# A nanobody against a Streptomyces primase/polymerase domain

This site asks a binder to cover oily and charged side chains that lie close together. Its helices mix aromatic and aliphatic residues with acids and arginines, and a loop runs alongside. Burying the oily groups pays, but burying a polar group without a partner costs energy.

The target is a DNA primase/polymerase bifunctional N-terminal domain-containing protein from Streptomyces, possibly just one domain of it. All structures and binding effects described here come from computation, and none has been measured.

Target sequence: MSTADVRQLTAWLAGPMPEAGQVLREWGRDPEATPVIALGARFEAVRIADAVVHAAVSSTAHATLAWFLAEYLQGAVIRDSGAYYALAPTRTARDWQAPASRCLGRGTGLAVPHPSRRQGPGAHWVVAPERVGDVCDPVRVADLARVGQERLLARPAPRRWPVSHAPAVLDGGAAT

Starting nanobody: EVQLVESGGGLVQAGGSLRLSCVASGITLEFLILAWYRQPPGNERDWVATIGSKGTDYADSVKGRFTVSRDNAKNTLYLQMNSLEPEDTATYYCWDYLFKIWGQGTLVTVSS

Backbone model:
């Protein structure tokens, strides 16, 4: 990733001027800083409790979660304080109806780590943005939350019959 | 409620055709990697066909006779089965590889 790419990403995350200037200086001074970014101007965020996400993915392993969320949600995801924050397009909060989740829009803020911060403790990117505008598909985020809620509320499922074959079109360990 | 529900099974003569449907609820079928499996009486579930964003694949025993497709507007997966043989008799299930969701199945009986 080029220096120009990193500058474009941080400028996008920091939001519009003049507020962005303070954010960019904060990251320049301390790459571990997590400034609060006003949501609604460049992106919004869908908050999902970690238990819901872990139930949907059926894993708590960081590598599995990073791979699954990157492949499925198609956008950047922060983890912080017992929740995941999937970045979303502006105007997502207006009509957000999915259970076990809340879309944070205009009038709210989010602690946003520097794009290089990929691990905890504290706020970090489970799926880091690779380009400006790298937000999740809201329909995919809603589906994930719905699957997770259903699994958390369900009784232990009846024993499922094992499959005899997993075809080669599967990837990323989903079949294993 | 998140679920996959199959329909379209029934009794058909050898050489005939059927089209099975699998309707997704509470989840967007377009974003999934989906398959048809079948379970012949007294046997394990066998893979039949897979459809993902990049294409389709078929078990050798059904190639040329079965076609998987989907209609994203109807949130529905299809299996078109032609030139049916008694060996195709089974309960047919749809499956989602990402969230590992099974449908409840639909019975196909092919008589000679």
């Amino acid at each position: 990733m080029s220096t120009a790419d990193v500058r474009q990403l941080t400028a996008w995350l920091a939001g519009p001027m003049p507020e962005a200037g303070q954010v960019l200086r904060e990251w320049g001074r301390d790459p571990e800083a997590t400034p609060v970014i006003a949501l609604g101007a460049r992106f919004e965020a869908v908050r999902i409790a970690d238990a819901v996400v872990h139930a949907a993915v059926s894993s708590t392993a960081h590598a599995t979660l990073a791979w699954f969320l990157a492949e499925y949600l198609q956008g950047a995801v922060i983890r912080d304080s017992g929740a995941y924050y999937a970045l979303a397009p502006t105007r997502t909060a207006r009509d957000w109806q999915a259970p076990a989740s809340r879309c944070l829009g205009r009038g709210t803020g989010l602690a946003v780590p520097h794009p290089s911060r990929r691990q905890g403790p504290g706020a970090h990117w489970v799926v880091a943005p690779e380009r400006v505008g790298d937000v999740c598909d809201p329909v995919r985020v809603a589906d994930l939350a719905r699957v997770g809620q259903e699994r958390l509320l369900a009784r232990p499922a009846p024993r499922r019959w094992p499959v005899s074959h997993a075809p080669a079109v599967l990837d990323g360990g989903a079949a294993t | 409620e998140v679920q996959l529900v199959e329909s379209g099974g029934g009794l058909v003569q050898a050489g005939g055709s059927l089209r099975l449907s699998c309707v997704a609820s509470g989840i967007t079928l377009e974003f999934l990697i989906l398959a048809w499996y079948r379970q012949p009486p007294g046997n394990e579930r066998d893979w039949v066909a897979t459809i993902g964003s990049k294409g389709t694949d078929y078990a050798d025993s059904v190639k040329g006779r079965f076609t998987v497709s989907r209609d994203n507007a109807k949130n529905t997966l299809y299996l078109q089965m032609n030139s049916l043989e008694p060996e195709d008799t089974a309960t047919y299930y749809c499956w989602d590889y990402l969230f590992k969701i099974w449908g409840q199945g639909t019975l196909v009986t092919v008589s000679s």

Numbering runs sequentially along each chain and follows no antibody scheme. Each round tests one swap on the template, the best design so far.

At the start, the binder's CDR3 loop rests Leu98 and Phe99 on the target's helices. In CDR1, Gly26 and Thr28 hydrogen-bond to target Arg146 and Asp143 respectively, while Phe31 lies against Val139 and Arg140.

## The aromatic patch and its surroundings

Round 1 introduces phenylalanine in place of Leu98 in CDR3, which raises the binder's predicted affinity. Leucine reaches only target Tyr72. With phenylalanine the binder shifts, and the ring meets Phe68 and Glu71 as well. A broad, flat side chain probably covers this aromatic patch more fully. The variant becomes the template.

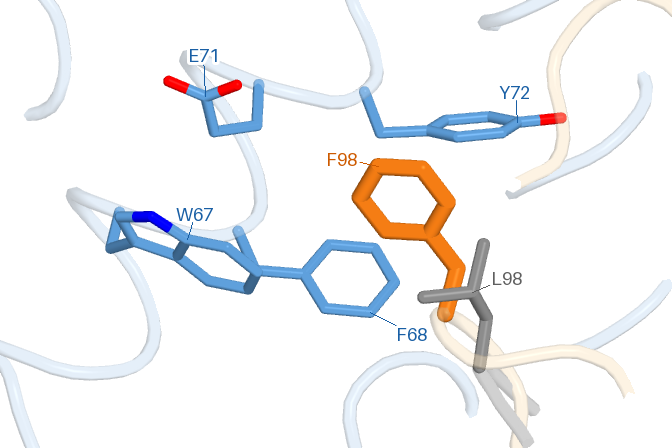
Phenylalanine in place of Leu98 near target Trp67, Phe68, Glu71 and Tyr72, with the old side chain gray, the new one orange and target residues blue. These views use one predicted model apiece and draw its polar contacts as dashes; the text goes by what most predictions agree on, which may be fewer bonds.

In round 2, threonine in place of Ile33 in CDR1 is expected to leave the binder better able to bind. Isoleucine grazes target Asp171, and threonine grazes Leu170 instead. Such light contacts do not explain the gain, though a smaller, more polar residue may suit a partly exposed spot. The template now carries both Thr33 and Phe98.

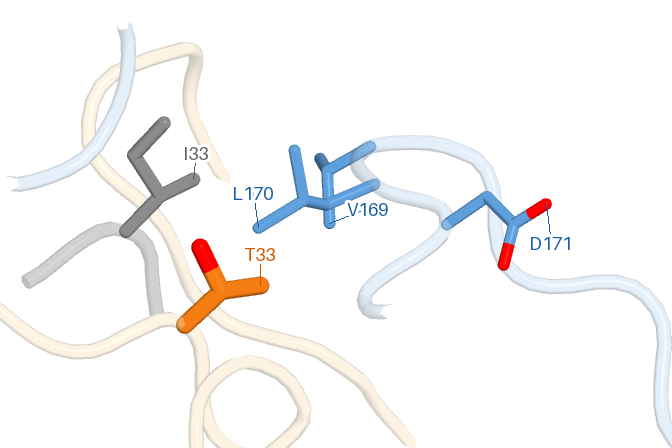
Threonine in place of Ile33, with target Val169, Leu170 and Asp171.

Round 3 tries tyrosine in place of Phe98, and the predicted hold is neither tighter nor looser. The ring keeps target Phe68 and Tyr72 but loses Glu71, while binder Tyr97 gains contact with target Trp67. The added hydroxyl seems tolerated without benefit, so Phe98 stays.

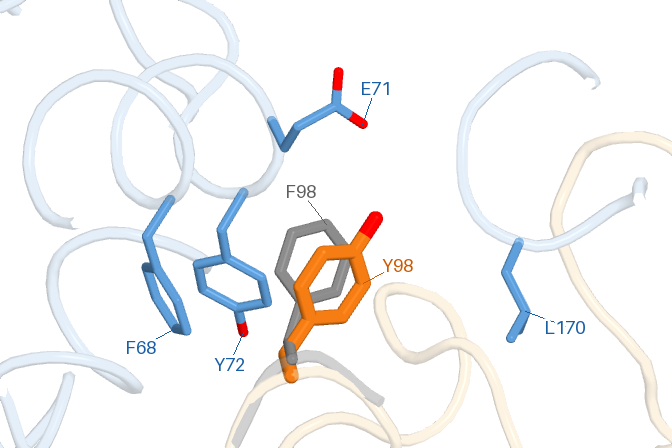
Tyrosine in place of Phe98, with target Phe68, Glu71, Tyr72 and Leu170.

## The CDR1 and CDR2 side

In round 4, tyrosine in place of Phe31 keeps the predicted affinity about level. In the template, this ring touches target Tyr72, Val139 and Arg140. Tyrosine gives up Tyr72 but retains the others, suggesting that a similar ring against the valine and arginine is enough. The template is unchanged.

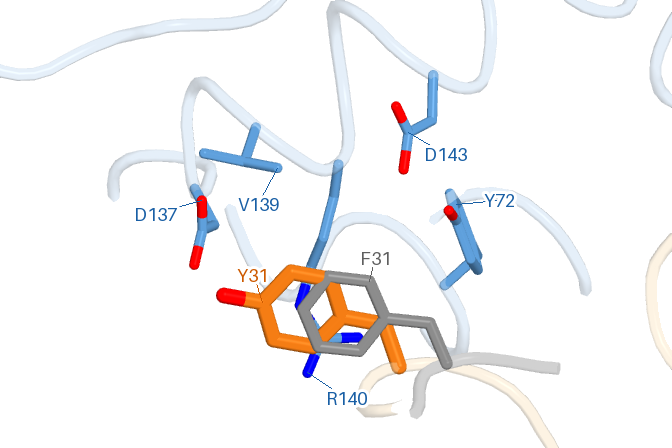
Tyrosine in place of Phe31, with target Tyr72, Val139 and Arg140.

The round 5 variant, with lysine in place of Thr28, is predicted to be far less able to bind. Threonine hydrogen-bonds to target Asp143 through both backbone and side chain. Lysine might look like a natural partner for an acid, yet it makes no lasting contact. Binder Val2, in the framework, also loses target Val147 and Glu150, including a backbone hydrogen bond. The short hydroxyl probably fixes this edge in a way a long, flexible amine cannot. Thr28 stays.

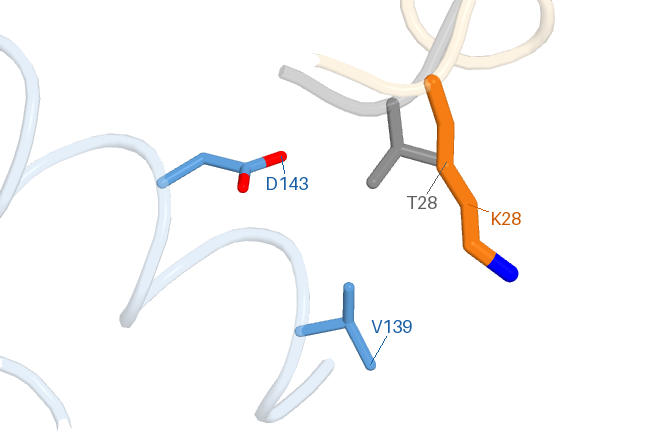
Lysine in place of Thr28, with target Val139 and Asp143.

Round 6 puts glutamate in place of Thr50 in CDR2, with little effect on the modelled hold. Threonine has no stable target contact, while the longer glutamate reaches Pro167. Proline offers its charge no partner, which may be why the new contact earns nothing. The swap is not kept.

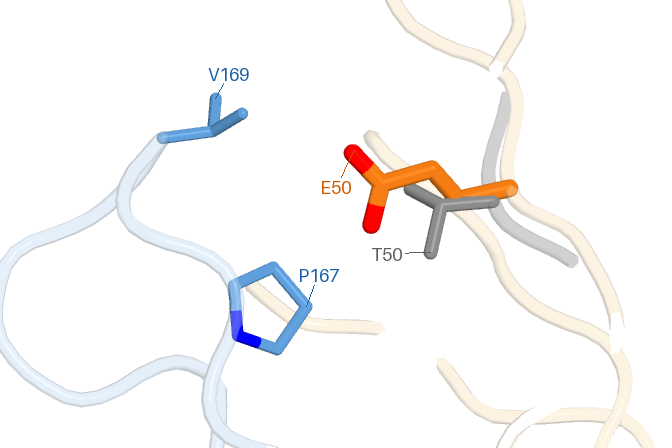
Glutamate in place of Thr50, with target Pro167 and Val169.

## CDR3 between helix and loop

Introducing glutamate in place of Tyr97 in round 7 leaves the computed affinity about where it was. The binder shifts, but neither residue holds a lasting contact with the target. There seems to be little direct interaction to lose, and the template keeps Tyr97.

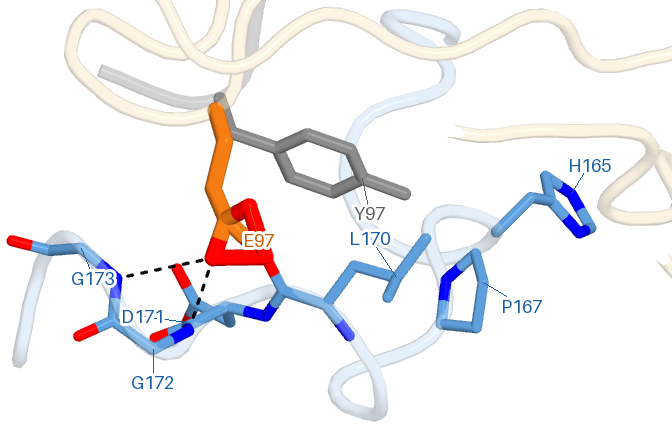
Glutamate in place of Tyr97, with target His165, Pro167, Leu170 and Asp171.

In round 8, arginine in place of Tyr97 is expected to leave the binder about as able to bind. The pose moves, and arginine lies against target Trp67, which the template's tyrosine does not steadily reach. Arginine often pairs well with aromatic rings, but here neither charge appears to offer an advantage. The template stands.

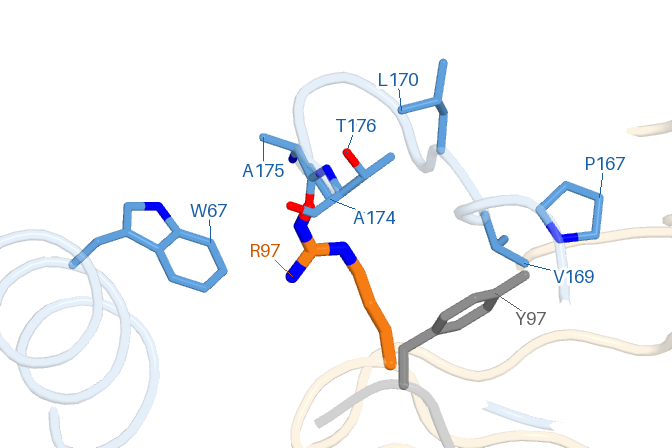
Arginine in place of Tyr97, with target Trp67, Pro167, Val169 and Leu170.

Round 9 tries threonine in place of Tyr97, and the predicted hold is looser. Neither residue touches the target consistently, so contacts do not account for the loss. Threonine branches at its beta carbon, right beside the backbone, and may disturb the shape of CDR3. It is dropped.

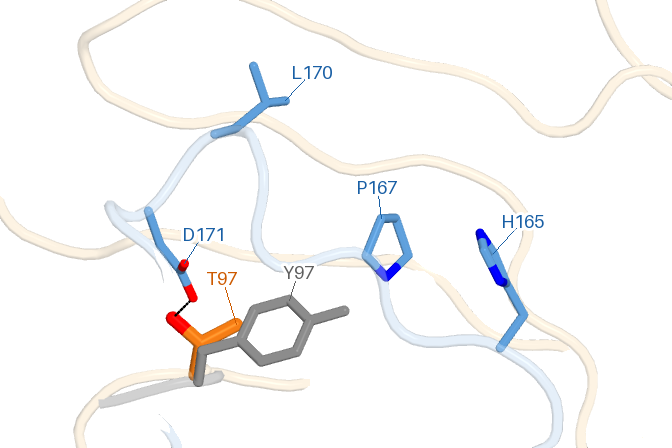
Threonine in place of Tyr97, with target His165, Pro167, Leu170 and Asp171.

In round 10, tryptophan in place of Phe98 roughly preserves the predicted affinity. The larger ring keeps target Phe68, Glu71 and Tyr72 and adds Trp67. The binder shifts, and its Tyr97 picks up target Trp67 and Leu170. Phenylalanine apparently already collects what this patch offers an aromatic ring, and it remains in the template.

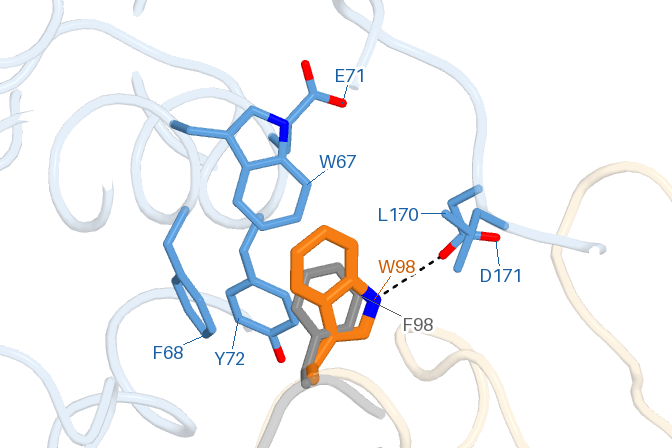
Tryptophan in place of Phe98, with target Trp67, Phe68, Glu71 and Tyr72.

The round 11 variant, with glycine in place of Tyr97, is modelled as about equally able to bind. The pose adjusts, and glycine just brushes target Leu170. Removing the whole side chain costs nothing evident, so threonine's penalty is unlikely to come from losing the ring. The template is unchanged.

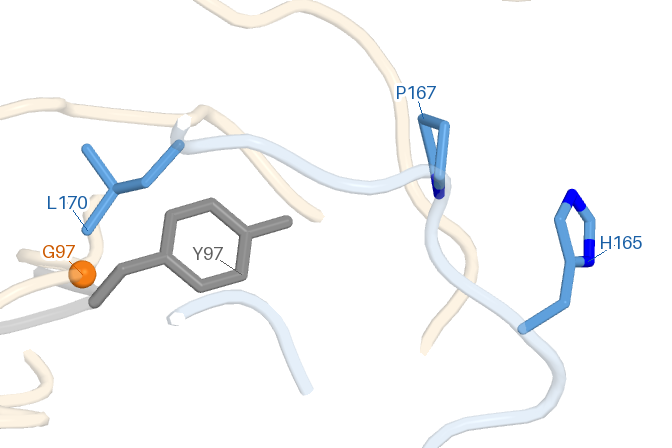
Glycine in place of Tyr97, with target His165, Pro167 and Leu170.

Round 12 places histidine in place of Tyr97, and the computed hold is much the same. As with arginine, the binder moves and the new side chain settles against target Trp67. Reaching that tryptophan again seems to bring no net gain, and histidine is not carried forward.

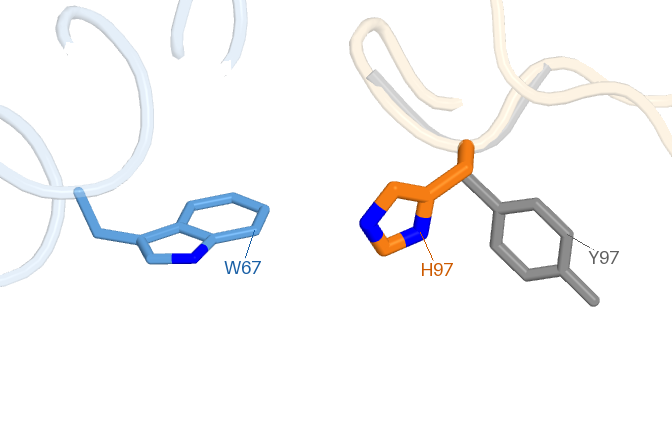
Histidine in place of Tyr97 beside target Trp67, with the old binder laid onto the new pose.

## CDR1 and CDR3 across the helices

In round 13, tryptophan in place of Phe31 sharply lowers the predicted affinity. It keeps target Val139 and Arg140 and loses Tyr72, while binder Tyr97 gains target Leu170. Tyrosine at position 31 also loses Tyr72 without penalty, so that contact cannot explain the result alone. The wider double ring may simply fit poorly. Phe31 stays.

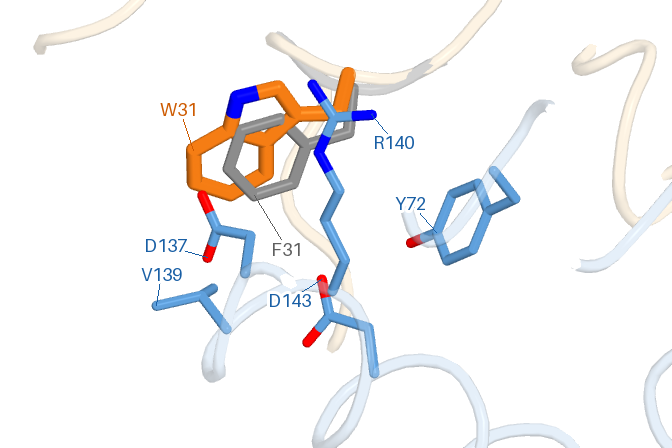
Tryptophan in place of Phe31, with target Tyr72, Val139, Arg140 and Asp143.

With aspartate in place of Phe31 in round 14, the binder is expected to be much less able to bind. The ring's contacts give way to a glancing touch on target Arg140. The pose shifts, letting binder Glu30 form a backbone hydrogen bond with Arg140 and binder Leu32 lean on target Tyr72, but these do not compensate. A small acid probably cannot replace the ring's nonpolar surface, even beside an arginine. The swap is discarded.

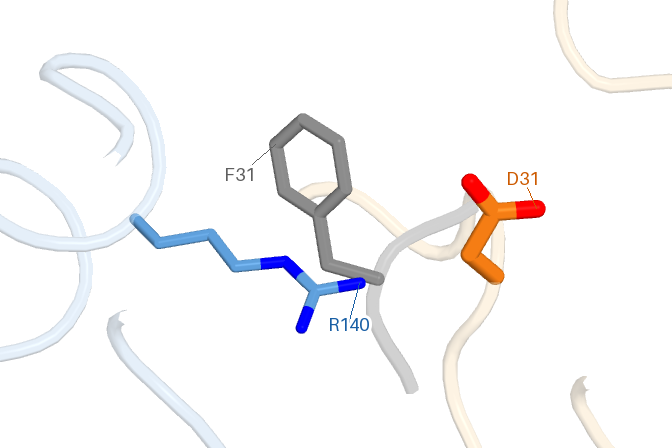
Aspartate in place of Phe31 beside target Arg140, with the old binder laid onto the new pose.

Round 15 tries aspartate in place of Phe99 in CDR3, and the predicted hold is far looser. Phenylalanine nestles among target Ala56, Phe68, Tyr72, Leu144 and Val147, and its backbone hydrogen-bonds to Arg151. The variant cannot be placed reliably on the target, so its contacts are unknown. A charge in such an oily pocket would likely be costly. Phe99 stays.

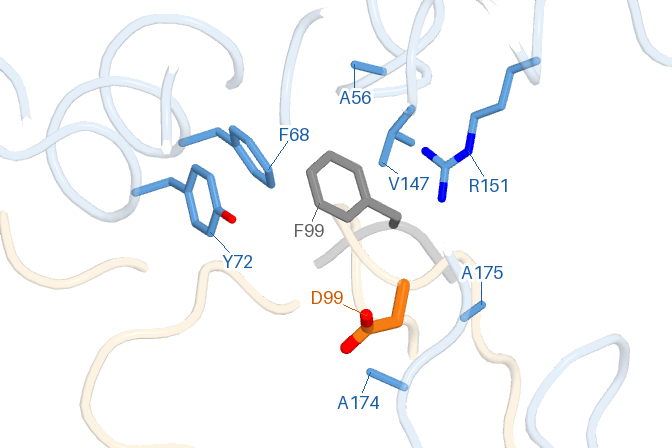
Aspartate in place of Phe99, with target Ala56, Phe68, Tyr72, Val147 and Arg151.

Introducing isoleucine in place of Tyr97 in round 16 lowers the computed affinity. Again neither residue makes a lasting target contact. Isoleucine shares threonine's beta branch, which all the tolerated residues lack. That pattern suggests an effect on the CDR3 backbone, though it does not prove one. Tyr97 is retained.

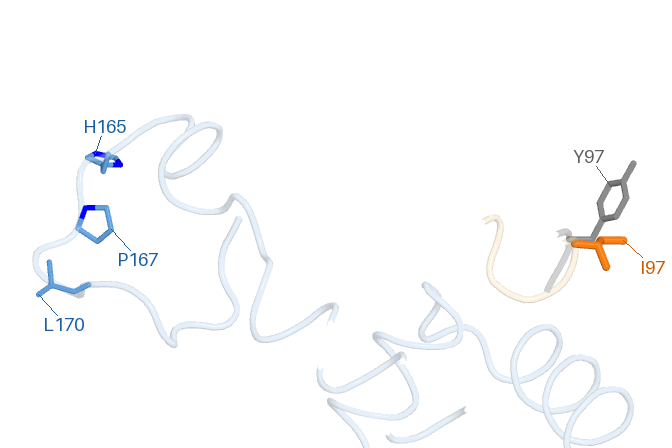
Isoleucine in place of Tyr97, with target His165, Pro167 and Leu170.

In round 17, tyrosine in place of Leu32 in CDR1 is predicted to leave the binder far less able to bind. Leucine only skims target Tyr72, and with tyrosine no dependable binding pose emerges. The larger ring may crowd the interface or reshape CDR1, but the contacts cannot tell us which. Leu32 stays.

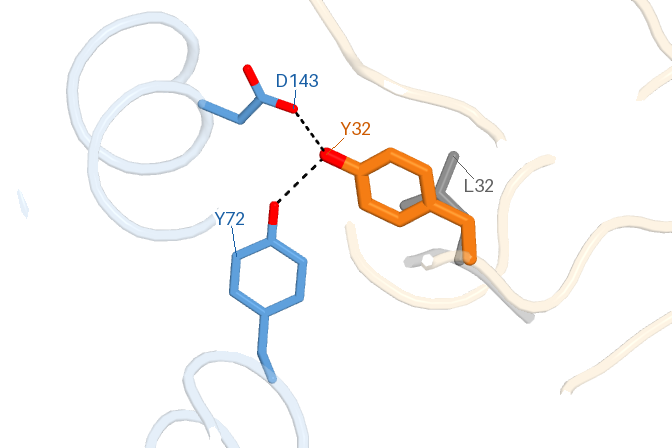
Tyrosine in place of Leu32, with target Tyr72 and Asp143.

Round 18 puts tyrosine in place of Phe99, and the modelled hold is much looser. Where phenylalanine fills the pocket between target Phe68, Leu144 and their neighbours, the variant's placement is uncertain. Only a hydroxyl has been added, so the pocket probably lacks either room or a partner for it. Together with aspartate, this points to a dislike of polar groups here. The swap is not kept.

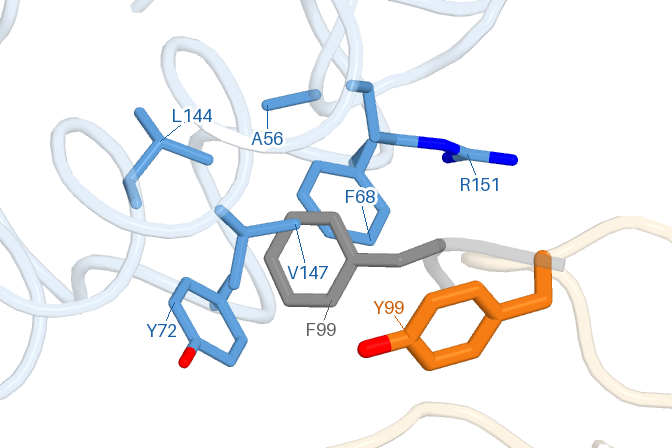
Tyrosine in place of Phe99, with target Ala56, Phe68, Tyr72, Leu144, Val147 and Arg151.

## The whole interface

The best design carries phenylalanine in place of Leu98 and threonine in place of Ile33. It is predicted to bind far better than the starting nanobody, and its interface is modelled with confidence.

Final nanobody: EVQLVESGGGLVQAGGSLRLSCVASGITLEFLTLAWYRQPPGNERDWVATIGSKGTDYADSVKGRFTVSRDNAKNTLYLQMNSLEPEDTATYYCWDYFFKIWGQGTLVTVSS

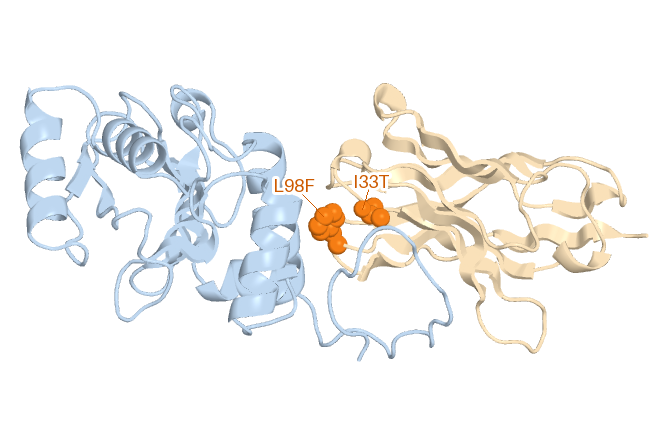
The final complex, with the target pale blue, the binder pale orange and the side chains that differ from the start as orange spheres.

The predictions favor a binder built around aromatic rings of the right size. Position 99 wants phenylalanine in the pocket lined by target Ala56, Phe68, Tyr72, Leu144 and Val147, with neither a charge nor an added hydroxyl. Position 98, over target Phe68 and Tyr72, accepts phenylalanine, tyrosine or tryptophan. Position 31, against target Val139 and Arg140, takes phenylalanine or tyrosine, but not tryptophan or aspartate.

At the polar edge, they favor keeping binder Thr28 bonded to target Asp143 and avoiding lysine there. Binder Gly26 and Val2 add backbone hydrogen bonds to target Arg146 and Glu150, and framework residues Tyr37, Arg45 and Trp102 meet the target loop around Trp161 and Val163, though none of these is tested by a swap.

Elsewhere on the binder, the predictions prefer threonine to isoleucine at position 33 and leucine to tyrosine at 32. They allow wide variety at 97, apart from beta-branched threonine and isoleucine, and they give no reward for merely reaching target Trp67 or Pro167.